# Fitting a minibinder to PTS Lac IIA

An aspartate places its negative charge between the greasy side chains and the threonines of a helical surface on PTS Lac IIA, a protein from Bombilactobacillus mellis. A 77-residue minibinder is modelled across this surface with two helices.

Target sequence: MEETQLMQIIAQSGTAQSLCQEALNCFQQQQLETGLNKVHQAQTCLKAAQKVHGELLQEFAQENSTETNLLLIHAEDHLTAAETIYALMDNFKVIYQQLEGKK

Starting binder: SSALEIILFRFRIRRFLLRQQIRALREEAAKSDSKDSNIVTAIRIAEAVLRRLERQIRIIELMLALERAEERRRRNQ

Backbone model:
């Protein structure tokens, strides 16, 4: 039940993080369109993870809101890392666009 | 941007909840006579996660501050 949701958060976060790293590689190789497509895919994974995370937190509030769970803490660590990298993607896109000589 | 503000809001909520989880673990460890390499390990892991989260919050705060400073500079021209 909760373990499946936590594994979904970890998996979706990991996929989003990998897609962001691939997008950065694409930007560095002047493949901006391919990189932006990977950022969009990362966003979809993050939205899915965020939805599952919200549902899980709501369940804890109703049934067992104070119970400590290392797996929850670990899943949130993965989600936060992926969201942090994702937040940087627009800045990197703009930087590499400017390096190509376009404004 | 509103995206950075939303992310920052989520991170601050996670920080609050994680601090509560660490407090609960420490209270449980204080009650235990015998174990608790498991509880001590849980606290160490949770505190490492909290330190990472706090650094990540600072990154987002810096990005937001830089964004707002650039907006003010353009408007004051």
């Amino acid at each position: 039940m909760e373990e499946t949701q936590l594994m979904q958060i970890i998996a979706q976060s990991g996929t989003a993080q990998s897609l962001c790293q691939e997008a950065l590689n694409c930007f560095q190789q002047q493949q901006l369109e391919t990189g932006l497509n990977k950022v969009h895919q990362a966003q979809t994974c993050l939205k899915a993870a965020q939805k599952v995370h919200g549902e899980l937190l709501q369940e804890f509030a109703q049934e067992n809101s104070t119970e400590t769970n290392l797996l929850l803490i670990h899943a949130e660590d993965h989600l936060t890392a992926a969201e942090t990298i994702y937040a940087l993607m627009d800045n990197f896109k703009v930087i590499y666009q400017q390096l190509e000589g376009k404004k | 941007s509103s995206a950075l503000e939303i992310i920052l809001f989520r991170f601050r909520i996670r920080r609050f909840l994680l601090r509560q989880q660490i407090r609960a673990l420490r209270e449980e460890a204080a009650k235990s006579d015998s174990k608790d390499s498991n509880i001590v390990t849980a606290i160490r892991i949770a505190e490492a996660v909290l330190r990472r989260l706090e650094r990540q919050i600072r990154i987002i705060e810096l990005m937001l501050a830089l964004e707002r400073a650039e907006e003010r500079r353009r408007r004051n021209q």

That aspartate is the target's D77, paired with binder R52. Every structure here is computed, as is every verdict on whether binding rises, falls or holds. Substitutions are always in the binder, and each variant is compared with the parent sequence, the best design so far.

## The middle of the interface and its flanks

Q: The variant L18W, A24H, Q56K replaces a leucine against target I73, an alanine without steady contact, and a glutamine against target T80 and T84. Is it predicted to keep its affinity?

A: No, predicted affinity falls steeply. No reliable pose emerges, so the three substitutions cannot be judged separately.

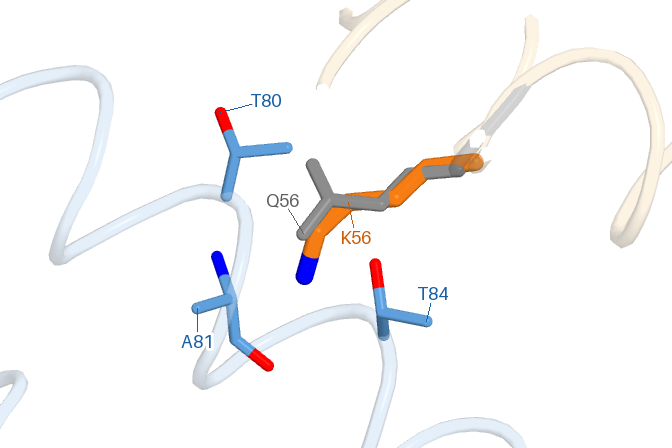
Q56K overlaid on the parent's pose near target T80, A81 and T84, with the old side chain gray, the new one orange and target residues blue. Each close-up shows one of several predicted models, with close polar atoms joined by dashes; the text goes by what most predictions agree on, which may be fewer bonds.

Q: Binder R14 touches target L79, hydrogen-bonds to T80 and forms a salt bridge with E83. Does R14Y give better predicted affinity than the parent sequence?

A: No, much poorer, and the binder's placement becomes uncertain. Tyrosine has no positive charge to offer target E83, a likely cause.

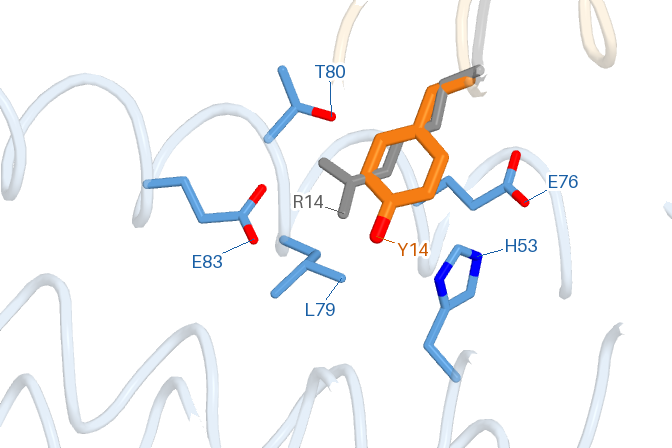
R14Y overlaid on the parent's pose beside target L79, T80 and E83.

Q: Binder L25 rests on target T68, A46 grazes target I73, and M63 lies against target L88. Do L25T, A46W and M63Y together strengthen modelled binding?

A: No, it gets far weaker, with no dependable pose. Tryptophan may be too large for an alanine's space, but no substitution is isolated.

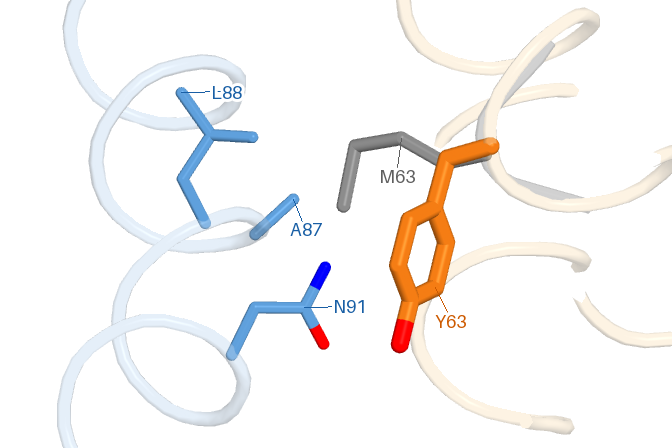
M63Y overlaid on the parent's pose near target A87, L88 and N91.

Q: R14Y returns with L53N and M63W, which alter a light touch on target T80 and the packing on target L88. Is the set tolerated without loss of predicted affinity?

A: No, the loss is large and the pose unresolved. R14Y does as much alone, so we learn little about its companions.

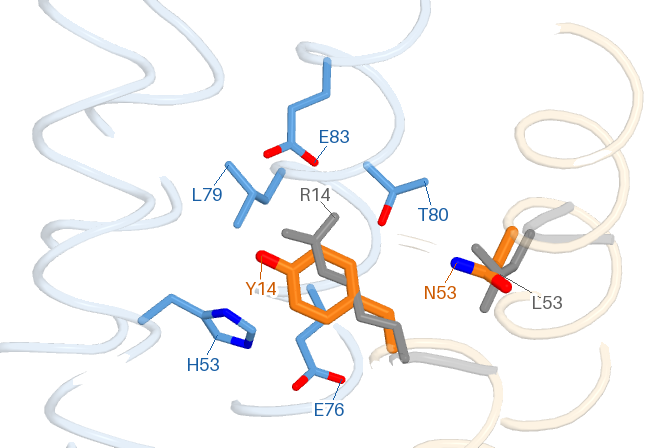
R14Y and L53N overlaid on the parent's pose near target L79, T80 and E83.

Q: R14H puts a smaller ring where arginine meets target L79, T80 and E83. Is its computed affinity better than the parent's?

A: No, it is far poorer, again without a trustworthy pose. Histidine is short and mostly neutral, so both replacements suggest that target E83 needs a long, positive partner here.

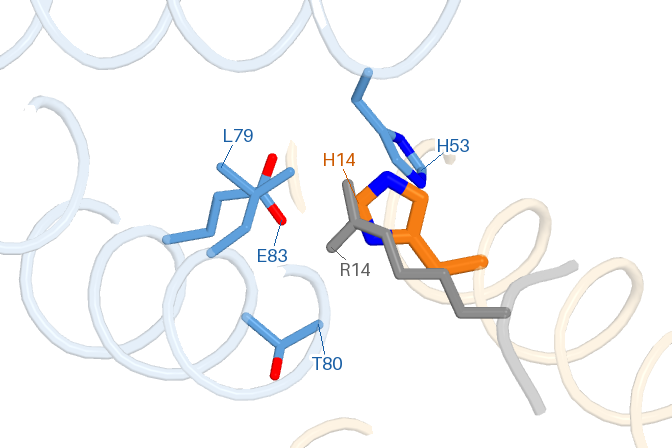
R14H with target L79, T80 and E83.

## Along the binder's second helix

Q: Binder A42 sits against target L70. Is A42V expected to strengthen binding?

A: No, predicted binding weakens and no firm pose is found. Valine's branched side chain may crowd a close fit.

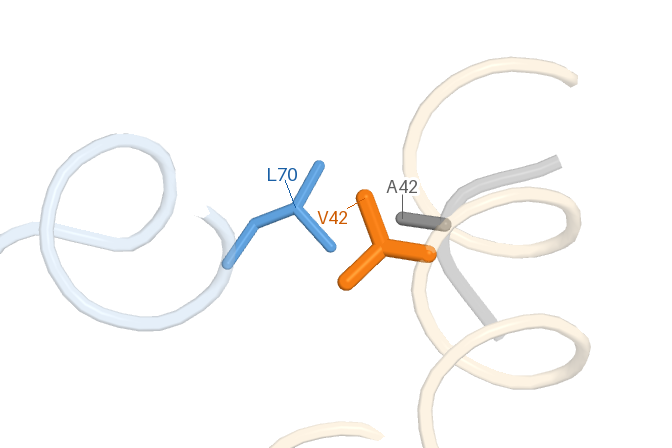
A42V beside target L70.

Q: A42G removes the methyl group that meets target L70. Is it tolerated in the prediction?

A: Yes, with predicted affinity about unchanged. Glycine only brushes the leucine, suggesting that smallness matters more than the contact. The parent keeps alanine.

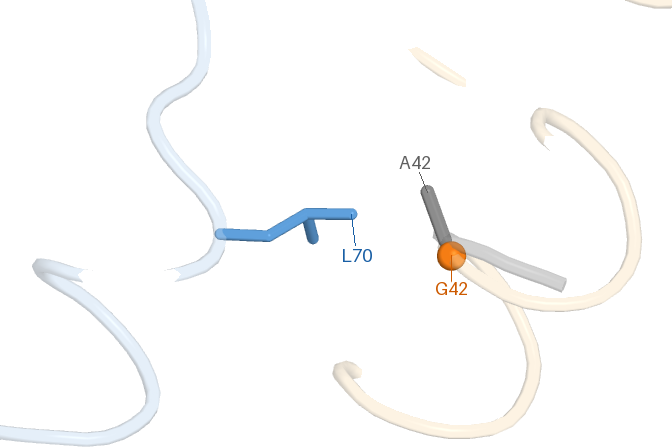
A42G beside target L70.

Q: Binder L17 grazes target L57, V49 lies on target I73 and D77, and Q56 on target T80 and T84. Does L17I, V49N, Q56S have better predicted affinity than the parent?

A: No, poorer, and its placement is uncertain. Asparagine may suit the greasy target I73 badly, and serine may fall short of the threonines, but their effects are entangled.

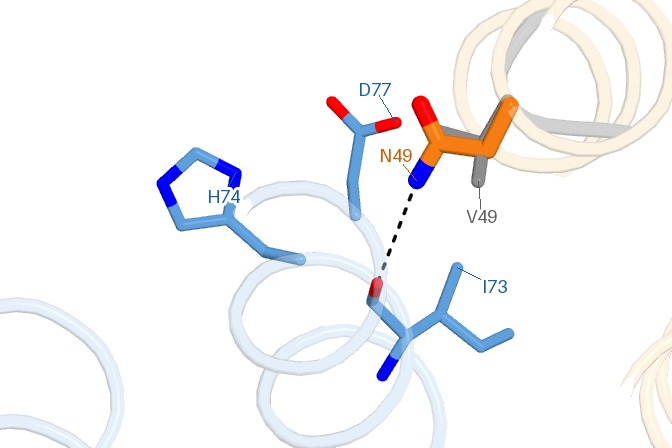
V49N near target I73, H74 and D77.

Q: Binder M63 packs against target L88. Does M63F strengthen computed binding?

A: Yes, and this variant becomes the parent sequence. The ring keeps target L88 and reaches N91, probably covering this patch better than flexible methionine. Binder L4, I7 and F11 also gain contacts with target A87, E83 and T84, respectively.

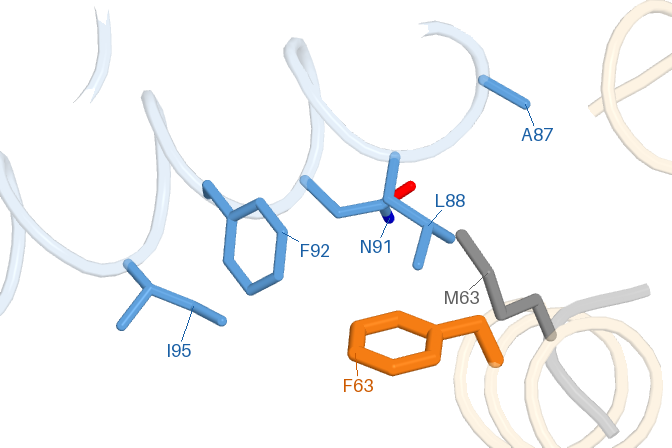
M63F among target A87, L88, N91 and F92.

Q: Binder Q21 skims target T68, L72 and I73, V49 rests on target I73 and D77, and E67 hydrogen-bonds to target N91. Is Q21E, V49E, E67R tolerated without loss of modelled affinity?

A: No, modelled affinity drops. The binder adopts a different pose, with E49 hydrogen-bonding to target H74 and H78, while E21 and R67 make no steady contact. Repulsion between binder E49 and target D77 could contribute.

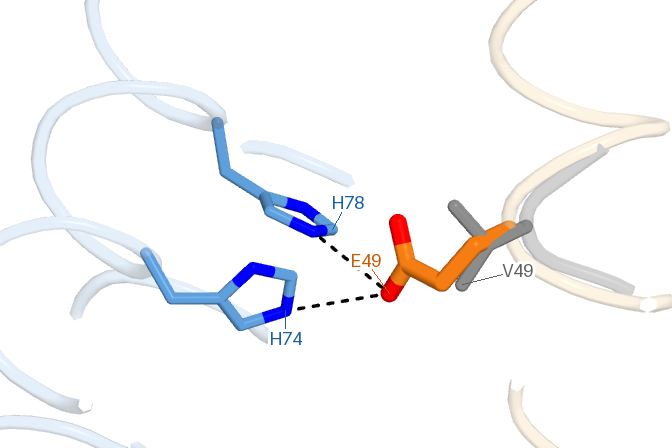
V49E near target H74 and H78, with the old binder overlaid on the new pose.

Q: Binder Q56 lies against target T80 and T84. Does Q56R give better predicted affinity than the parent?

A: Yes, much better, and it is carried forward. Arginine keeps both threonine contacts, adds target A81 and forms a salt bridge with D77. Its long stem seems to cover the small residues while delivering charge to the aspartate. Lysine appeared here only alongside other substitutions, so the two cannot be fairly compared.

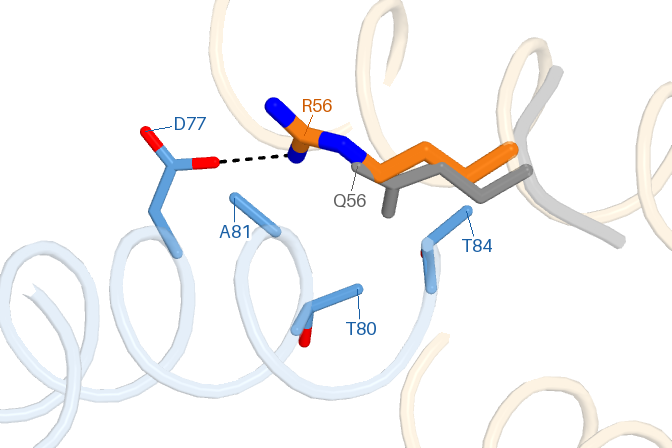
Q56R with target D77, T80, A81 and T84.

## Around target T84, A87 and L88

Q: Binder A3 has no steady target contact. Does A3K strengthen predicted binding?

A: No, it stays about the same, and the parent is retained. Lysine packs on target Y86 and A87 and pairs with D90, but a salt bridge at the rim may barely repay the cost of displacing water.

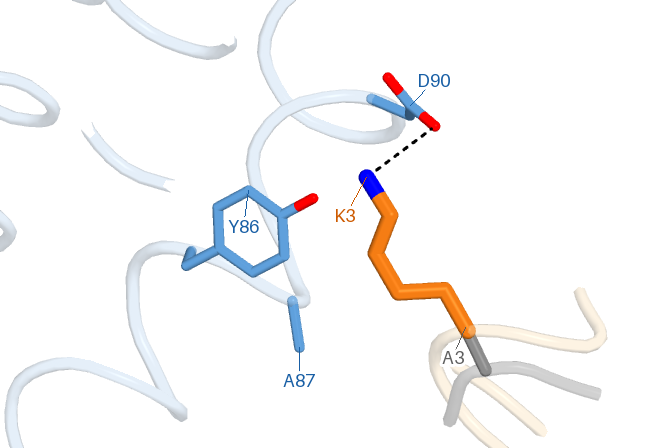
A3K near target Y86, A87 and D90.

Q: Binder L4, Q21 and I60 touch target A87, I73 and L88, respectively. Is L4V, Q21S, I60L expected to keep its affinity?

A: No, the predicted loss is large. Binder V4 and L60 keep their partners, while S21 only grazes target T68 and I73. These modest shifts do not explain so big a fall.

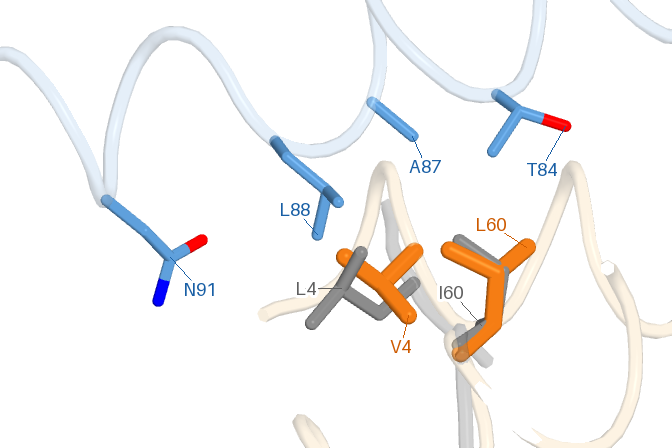
I60L and L4V near target T84, A87 and L88.

Q: Binder F11 rests on target T80, E83 and T84. Is the computed affinity of F11H better than the parent's?

A: No, about equal, so the parent stands. Histidine still packs on target T80 and E83, and hydrogen-bonds to T84. Binder R10, R14 and L53 gain contacts, but R14 loses its hydrogen bond to target T80 and I60 leaves target L88. Gains and losses may cancel.

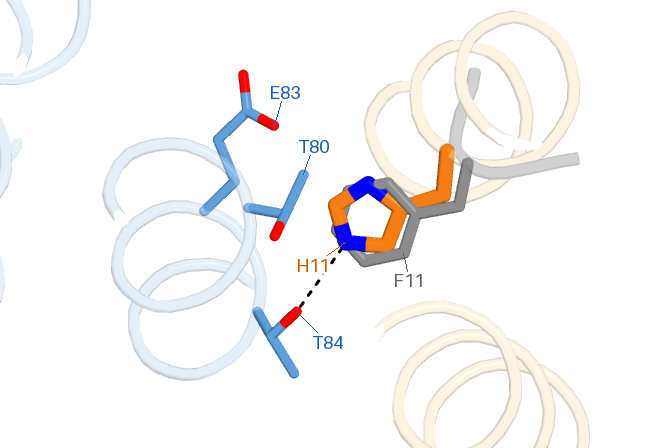
F11H with target T80, E83 and T84.

Q: L4V alone shortens the leucine that meets target A87. Does it strengthen modelled binding?

A: No, it weakens it greatly, which could account for the earlier triple variant's result. Valine still touches target A87, but binder I7, I60 and E67 lose their contacts with target E83, L88 and N91. Shorter and less suited to a helix, valine may unsettle this end of the interface.

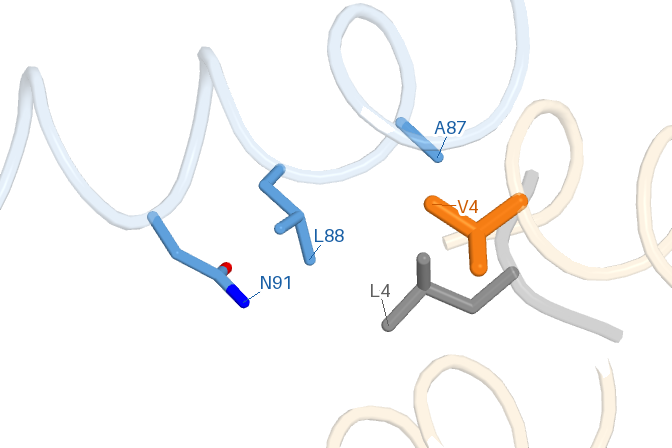
L4V near target A87, L88 and N91.

Q: Binder I60 packs against target L88. Is I60W predicted to be tolerated?

A: No, predicted affinity falls sharply and no convincing pose remains. There is probably too little room for tryptophan's double ring.

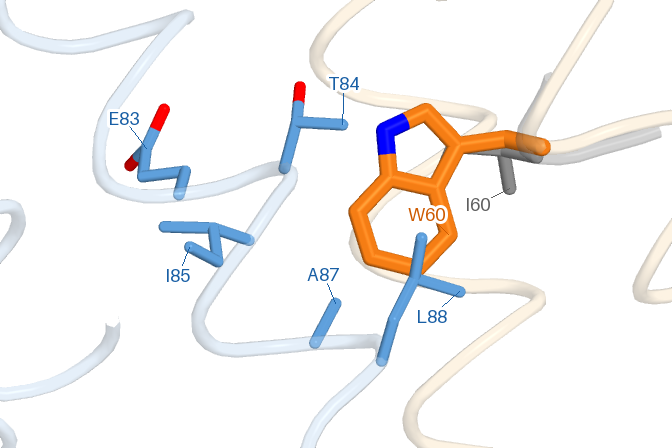
I60W overlaid on the parent's pose near target T84, A87 and L88.

## Across both binder helices

Q: A3K, F11H and I60L together replace an alanine without steady contact, the ring on target T80, E83 and T84, and the isoleucine on target L88. Is predicted affinity better than the parent's?

A: Yes, and all three enter the parent sequence. Binder K3 pairs with target D90, H11 hydrogen-bonds to target T84, and L60 spans target T84 and L88. Binder R56 adds a hydrogen bond to the backbone of target D77, R10 and L53 gain packing, and L4 leaves target A87. Leucine may preserve the contact at position 60 that F11H alone loses, but I60L is never tested singly, so the credit belongs to the combination.

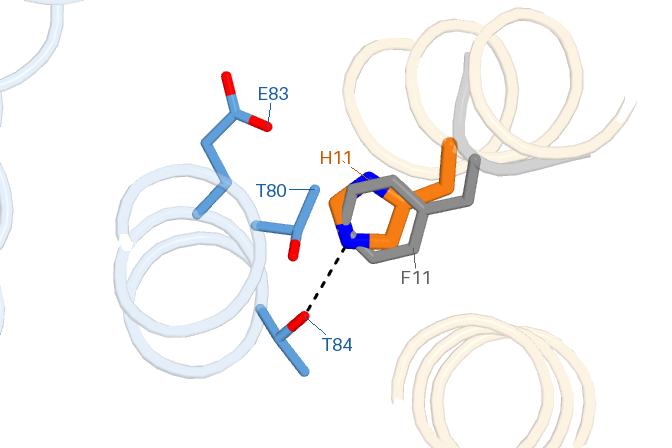
F11H with target T80, E83 and T84.

Q: Binder R10 touches target Q50 and pairs with E83, while binder L18 and Q21 rest on target I73. Does R10D, L18Y, Q21S strengthen computed binding?

A: No, it becomes far weaker. Binder Y18 keeps target I73 and hydrogen-bonds to E76, and F63 gains target F92, but D10 and S21 have no steady contact. Binder L53 also leaves target T80, and R56 loses its backbone hydrogen bond. Reversing the charge beside target E83 is a plausible cause, though not an isolated one.

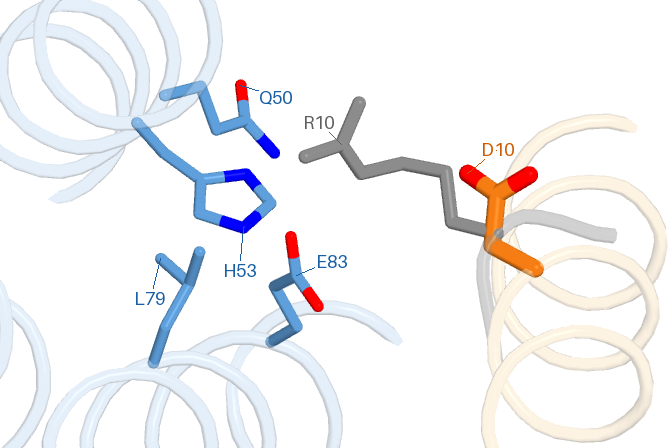
R10D near target Q50, H53, L79 and E83.

## What the target asks of a binder

The best design carries A3K, F11H, Q56R, I60L and M63F. It is predicted to bind far better than the start, with a confidently modelled interface.

Final binder: SSKLEIILFRHRIRRFLLRQQIRALREEAAKSDSKDSNIVTAIRIAEAVLRRLERRIRILELFLALERAEERRRRNQ

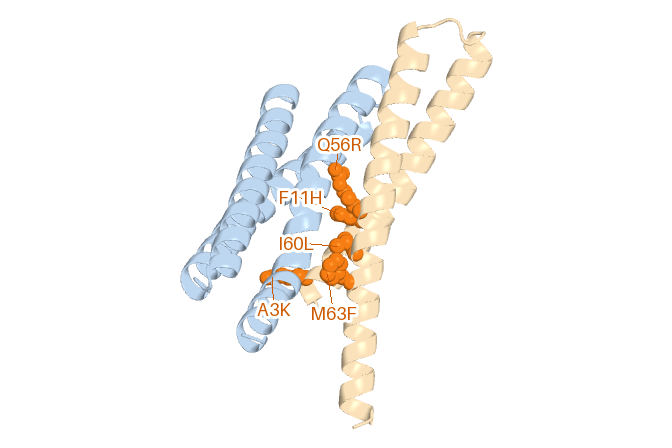
The final complex, with the target pale blue, the binder pale orange and the substituted side chains as orange spheres.

The predictions favor long, positive side chains facing the target's acids: binder R10 and R14 at E83, and binder R52 and R56 at D77. Positions 14 and 56 have the clearest support from single substitutions.

Near target L88, they favor phenylalanine at binder position 63, leucine at 4 and a medium aliphatic residue at 60. Binder K3 and H11 are neutral singly and help only as part of the combination with L60. At the other end, binder L18 and V49 cover target I73, and position 42 should stay small against target L70.

The models argue against tyrosine or histidine at binder position 14, valine at 4 or 42, and tryptophan at 60. Less certainly, they discourage acidic side chains facing target D77 or E83.